Q: The target is the endolytic peptidoglycan transglycosylase RlpA from Acetobacteraceae: MKVQRGPASYYADRFHGRKMANGERFDRDSNSAASRTLPLGTTVQVTNLANGRTATVKIEDRGPYVGNRVIDLSPATAETLGMINAGVVMVEVRPVQMASLQNF

The starting design is a 68-residue minibinder: MSELDRQERELVDAFERHSDFFVELLEEAAAGKGDTPEYRRDYDETAEILTNIAKELREVRAEKARAQ

This is the structural model for those sequences.
């Protein structure tokens, strides 16, 4: 199991509409996220360890390149996680296997 | 393609994207919109990101040279 723990932040609003590593444009209202280590296209569950809130996000970009942060999130995801005012919170990042199952 | 080649390509691409973003920050300042705490935070973070990417890129390139 490849669970990561570390600081998370979220994209600045100015980044809305700019290209991500996968060639698509970042939407601040999406579930796009950035990781240095997880493959593009990976779906993960992010848990804010301070309050226990969770959100599911898709790795579509590379980064962050600052400090020891393990993931950067969209502002919409940060709102769901209750982390807007804190700015940076400790999270757990857990890969999710739902997309790998195929029903007939 | 080697893992070092992939890492180098990703870092170059990231540098280009953040450089384009940085140019837009500079254009905002030239238009008189660079005196907010949000602007200063974004400017400082982007400068740090570019510095870190450049350092990592040098490290990857040095490692590639040693592997040859």
């Amino acid at each position: 199991m490849k669970v990561q723990r570390g600081p998370a932040s979220y994209y600045a609003d100015r980044f809305h509409g700019r290209k991500m590593a996968n060639g698509e444009r970042f939407d601040r209202d999406s579930n796009s996220a950035a990781s240095r280590t997880l493959p593009l296209g990976t779906t993960v569950q992010v848990t804010n360890l301070a309050n226990g809130r969770t959100a599911t996000v898709k790795i579509e970009d590379r980064g962050p390149y600052v400090g020891n942060r393990v993931i950067d999130l969209s502002p919409a995801t940060a709102e769901t996680l209750g982390m807007i005012n804190a700015g940076v919170v400790m999270v757990e990042v857990r890969p999710v296997q739902m997309a790998s199952l195929q029903n007939f | 393609m080697s893992e070092l080649d992939r890492q180098e390509r990703e870092l170059v691409d990231a540098f280009e994207r953040h450089s384009d973003f940085f140019v837009e920050l500079l254009e905002e300042a030239a238009a008189g919109k660079g005196d907010t705490p949000e602007y200063r935070r974004d400017y400082d973070e982007t400068a740090e990101i570019l510095t870190n990417i450049a350092k990592e890129l040098r490290e990857v390139r040095a490692e590639k040279a040693r592997a040859q």

How does it sit?

A: Two binder helices meet an arginine-rich surface. Binder Phe21 lies against target Arg14, Phe15 and Arg18, while binder Ala14, His18, Ile49 and Ile53 surround target Tyr65. Acidic side chains pair with several target arginines. All structures and outcomes here are computed, with no experiment to confirm them.

Q: With this design as the template, which way does affinity move with p.Asp20Glu/p.Asn52Phe?

A: Sharply downward, in the prediction. Binder Asn52 hydrogen-bonds to the backbone of target Tyr65; phenylalanine rests against target Arg36 and Tyr65 but cannot make that bond, a plausible cost. Binder Arg17 also loses target Met20 and Ala21, while position 20 only grazes target Arg18 either way.

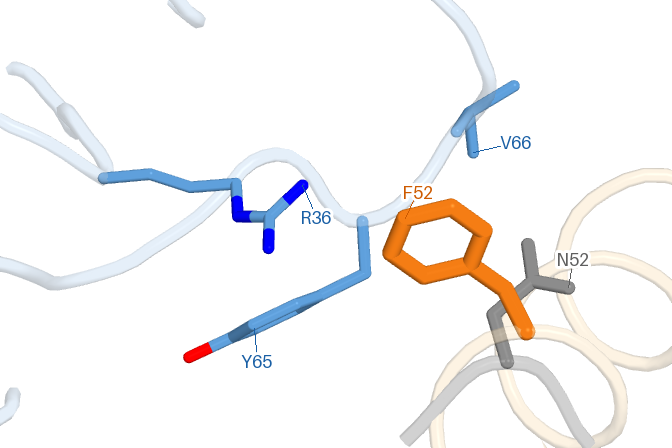
Binder p.Asn52Phe, old side chain gray and new orange, with target Arg36, Tyr65 and Val66 in blue. Throughout, dashed lines are the polar contacts of just the one model drawn; the text follows the consensus of the predictions, so the two can differ.

Q: Is p.Phe21Tyr/p.Asp42Asn a gain, a loss or neutral for binding?

A: A large predicted loss. The step adds a hydroxyl to the binder's Phe21 ring and removes the charge that pairs binder Asp42 with target Arg14. The variant cannot be placed reliably, so its contacts offer no explanation.

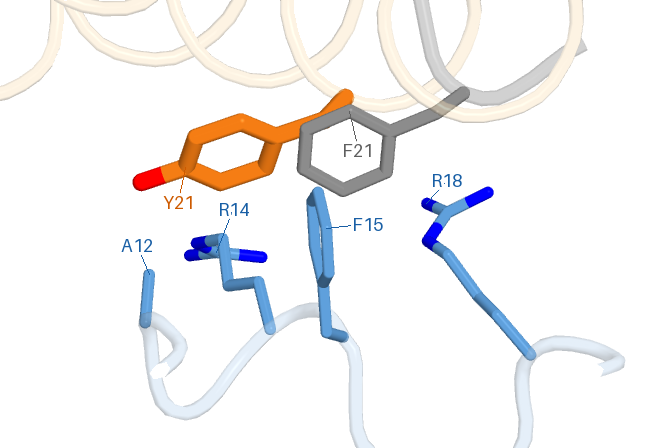
Binder p.Phe21Tyr with target Ala12, Arg14, Phe15 and Arg18.

Q: Is p.Phe21Asn/p.Glu38Trp likely to make the binder stickier?

A: No, it is predicted to be far less sticky. A small amide replaces the binder's Phe21 ring, and a bulky tryptophan replaces Glu38, which only brushes target Arg14. Lost packing could matter, but the modelled arrangement is too uncertain to tell.

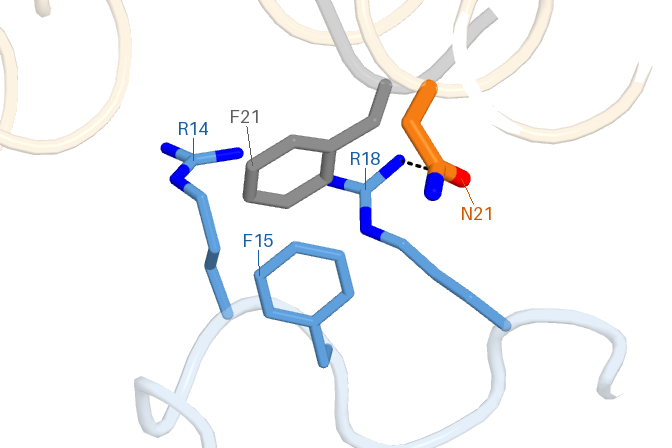
Binder p.Phe21Asn with target Arg14, Phe15 and Arg18.

Q: How does p.Asp5Glu/p.Ile49Ser bind compared with the template?

A: Much more tightly, as modelled, and it becomes the template. Binder Ile49 presses on target Tyr65 and Val66, whereas serine hardly reaches them, and binder Glu48 gains a hydrogen bond to the backbone of target Gly67. The smaller residue may make room for that bond. Binder position 5 has no lasting contact either way, and binder Arg17 leaves target Met20.

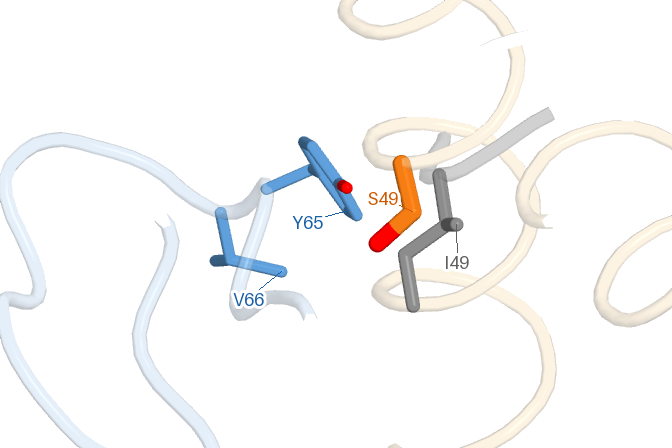
Binder p.Ile49Ser with target Tyr65 and Val66.

Q: Is complex formation favored or disfavored by p.Glu24Gly/p.Leu25His?

A: Strongly disfavored, by prediction. Glycine removes binder Glu24's salt bridge to target Arg18 and may loosen the first helix. Binder His25 keeps leucine's contact with target Arg14 and adds a hydrogen bond, but binder Phe21 slips off that arginine.

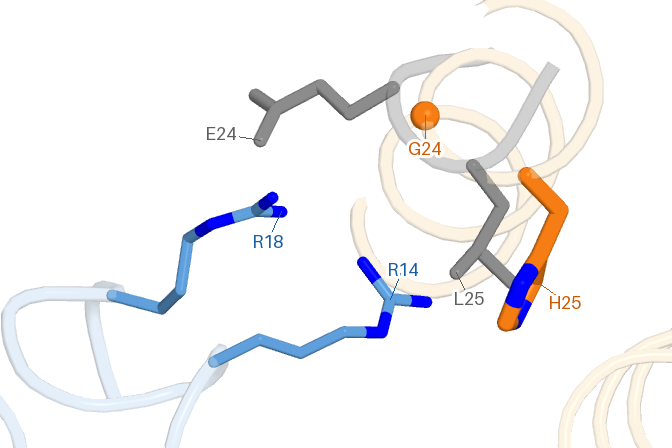
Binder p.Glu24Gly/p.Leu25His with target Arg14 and Arg18.

Q: Where does affinity go with p.Val23Arg/p.Ser49Ile?

A: Predicted affinity falls steeply. Binder position 23 makes no steady contact before or after. Restoring binder Ile49 recovers packing on target Tyr65 and Val66, but the bond from binder Glu48 to target Gly67 disappears, supporting the idea that bulk here obstructs it.

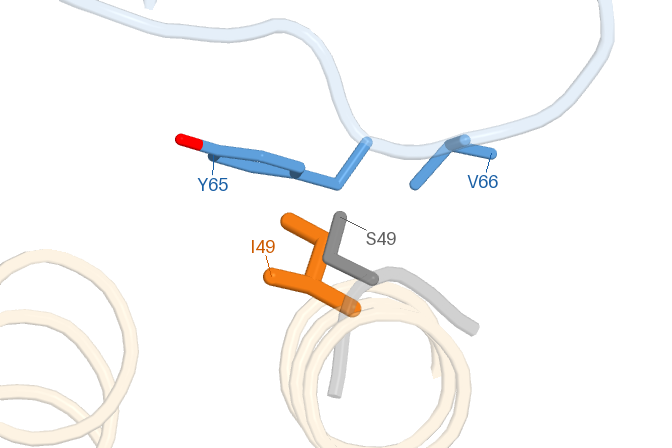
Binder p.Ser49Ile with target Tyr65 and Val66.

Q: Would you label p.Phe21Tyr/p.Leu25Phe gain, loss or neutral?

A: A computed loss. Binder Tyr21 retains target Phe15 and Arg18 but loses Arg14, which binder Phe25 touches as leucine does. Two enlarged neighbors may fit this patch less well, though their effects cannot be separated.

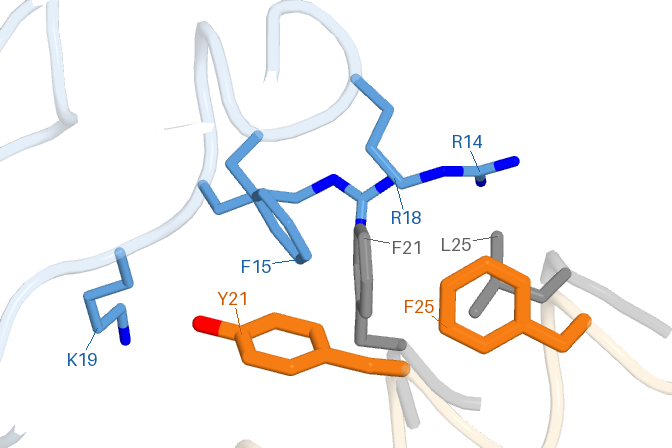
Binder p.Phe21Tyr/p.Leu25Phe with target Arg14, Phe15, Arg18 and Lys19.

Q: Should p.Leu25Phe/p.Glu45Phe make the binder stickier?

A: No, the expectation is much weaker binding. Binder Phe45 still lies against target Val66 but lacks glutamate's salt bridge to target Arg69, suggesting that charge matters here. Binder Phe25 keeps its contact with target Arg14, yet may share the blame.

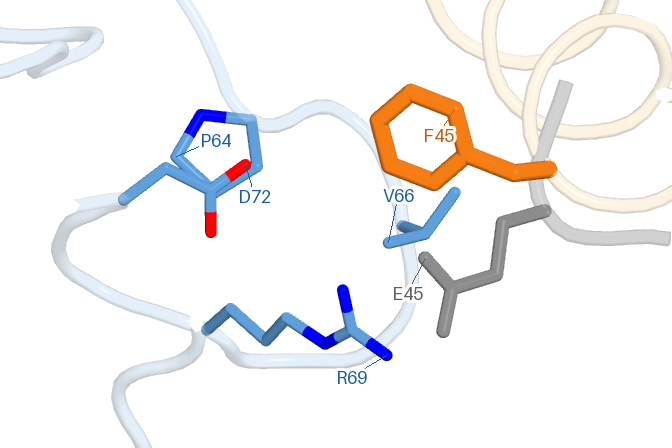
Binder p.Glu45Phe with target Pro64, Val66, Arg69 and Asp72.

Q: How does p.Arg9Leu/p.Phe21Ile compare with the template?

A: It is predicted to bind about equally, and the template stays. Binder position 9 has no persistent contact in either form. Binder Ile21 holds target Phe15 and Arg18 while giving up Arg14, so a nonpolar side chain may suffice without a ring. Losing that arginine contact is apparently not always costly.

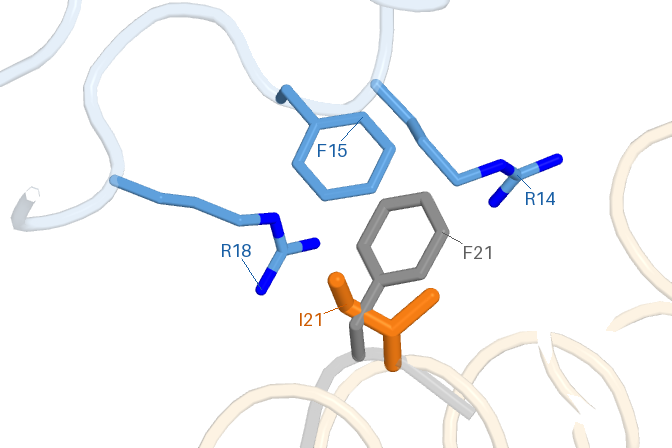
Binder p.Phe21Ile with target Arg14, Phe15 and Arg18.

Q: Does p.Asp20Thr/p.Glu48Lys favor or disfavor the complex?

A: It disfavors the modelled complex. Binder Lys48 stays against target Val66 but loses the bond to target Gly67, perhaps because lysine cannot accept a backbone hydrogen bond as glutamate can. Binder Glu45 also comes near the like-charged target Asp72. Binder position 20 still only skims target Arg18.

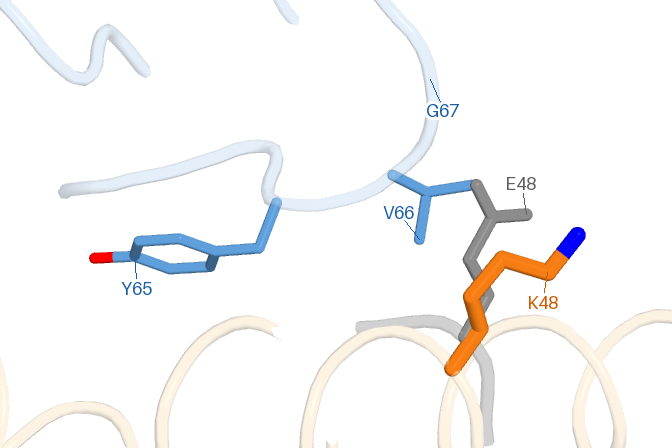
Binder p.Glu48Lys with target Tyr65, Val66 and Gly67.

Q: In which direction does p.Phe21Gln/p.Leu25Val move affinity?

A: Far downward, as computed. Of phenylalanine's partners, binder Gln21 keeps only target Phe15, and the shorter binder Val25 no longer holds target Arg14. Together they probably strip away the nonpolar cover for the long stems of target Arg14 and Arg18.

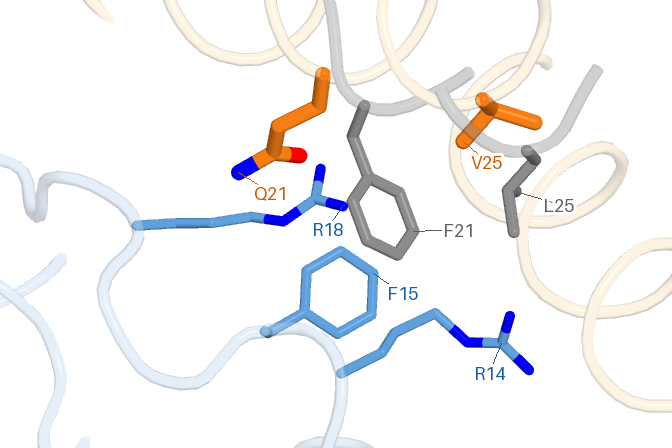
Binder p.Phe21Gln/p.Leu25Val with target Arg14, Phe15 and Arg18.

Q: Gain, loss or neutral for p.Asp42Ile/p.Ser49Ile?

A: A large loss is predicted. Binder position 42 trades its salt bridge with target Arg14 for simple packing. Binder Ile49 again meets target Tyr65 and Val66, and again binder Glu48 loses its bond to target Gly67. Either missing polar link could contribute.

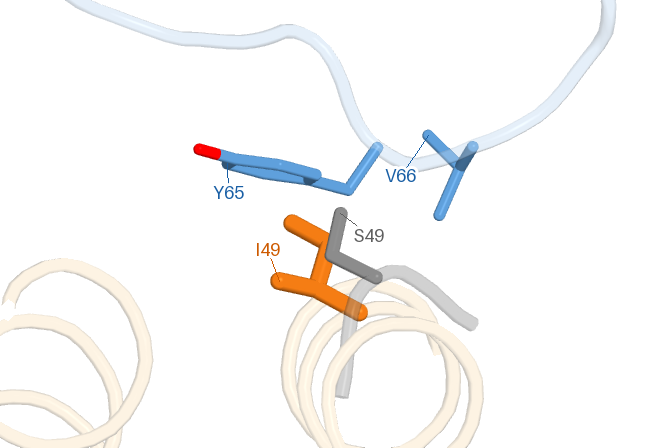
Binder p.Ser49Ile with target Tyr65 and Val66.

Q: Is the binder likely to be stickier with p.Leu25Phe/p.Asn52Met?

A: No, far less sticky by prediction. Binder Met52 touches target Tyr65 without asparagine's backbone hydrogen bond, and binder Glu48's bond to target Gly67 goes too. Binder Phe25 stays on target Arg14 while binder Phe21 leaves it. A looser grip on the loop backbone is a reasonable reading, though neither mutation is isolated.

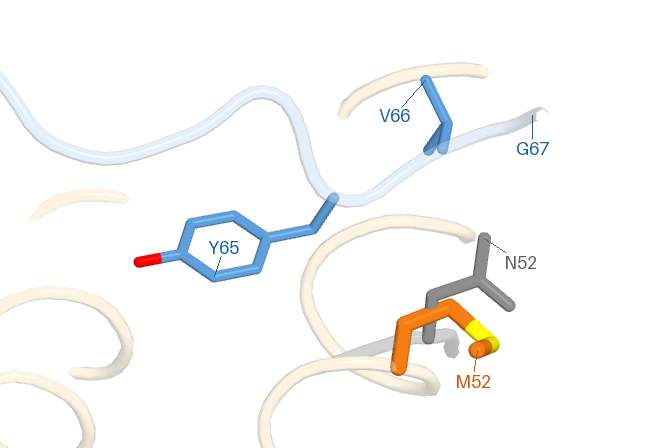
Binder p.Asn52Met with target Tyr65, Val66 and Gly67.

Q: Describe how p.Leu11Ala/p.Glu24Asp binds relative to the template.

A: Much the same, as modelled, so it is not carried forward. Binder Asp24 preserves the salt bridge to target Arg18 despite its shorter reach. Binder Ala11 gives up leucine's contact with target Tyr65, which appears dispensable.

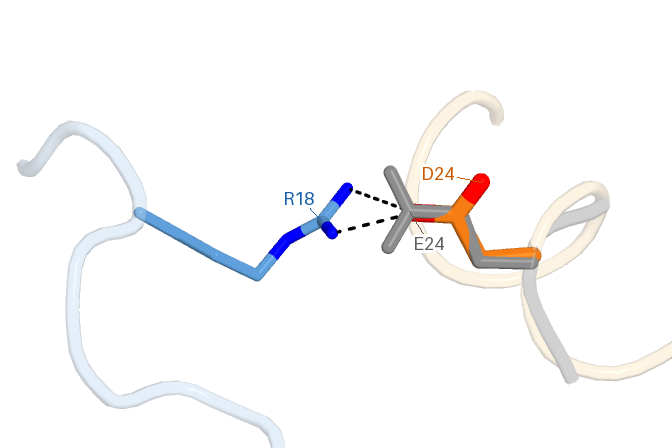
Binder p.Glu24Asp with target Arg18.

Q: Is complex formation favored or disfavored by p.Ala14Ser/p.His18Tyr?

A: Favored in the prediction, and this becomes the template. Binder Ser14 keeps alanine's packing on target Tyr65 and adds a hydrogen bond to it, while binder Tyr18 takes over histidine's contact with the same residue. The new bond, the larger ring or both may help.

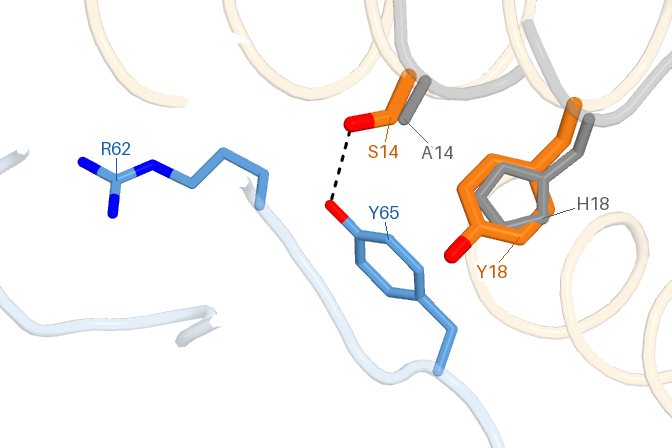
Binder p.Ala14Ser/p.His18Tyr with target Arg62 and Tyr65.

Q: Which way does affinity move with p.Glu3Asp/p.Ala29Arg?

A: Predicted affinity stays roughly put, and the template is kept. Both positions lie on the binder's first helix without steady target contact before or after, which probably explains the indifference.

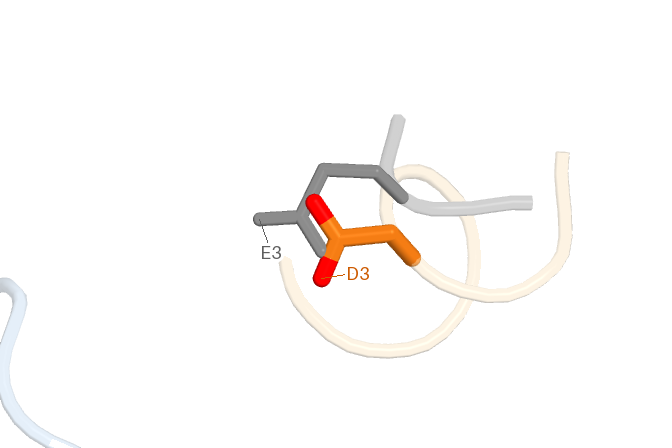
Binder p.Glu3Asp, with no target residue near enough to draw.

Q: Which design is best overall?

A: The one carrying p.Asp5Glu/p.Ala14Ser/p.His18Tyr/p.Ile49Ser, which has a confidently modelled interface and is predicted to bind far better than the start: MSELERQERELVDSFERYSDFFVELLEEAAAGKGDTPEYRRDYDETAESLTNIAKELREVRAEKARAQ

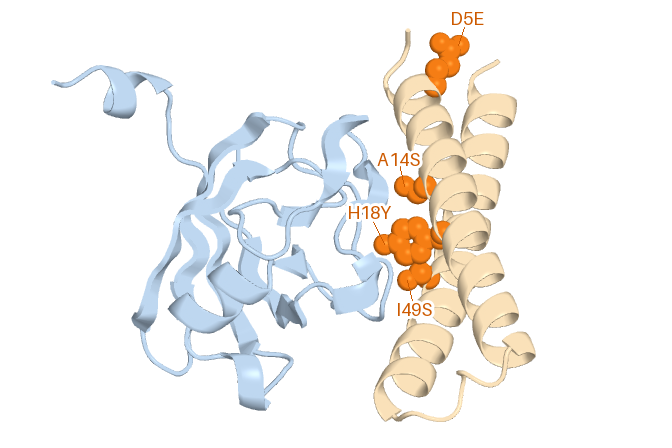
The final complex, target pale blue and binder pale orange, with side chains that differ from the start as orange spheres.

Q: What does this target want from a binder?

A: Along the target loop from Tyr65 to Gly67, the predictions favor hydrogen bonds: binder Asn52 and Glu48 reaching the backbone, with a small Ser49 beside them. They also favor binder Ser14 and Tyr18, as a pair, against target Tyr65.

At target Arg14, Phe15 and Arg18, they favor nonpolar packing from phenylalanine or isoleucine at binder position 21 and leucine at 25. Acids at binder positions 24, 42 and 45 complement target Arg18, Arg14 and Arg69, respectively.

They argue against removing those acids, and against isoleucine at 49, lysine at 48, hydrophobic replacements at 52, polar groups at 21 and phenylalanine at 25. Since every step pairs mutations, each single-position preference remains an inference.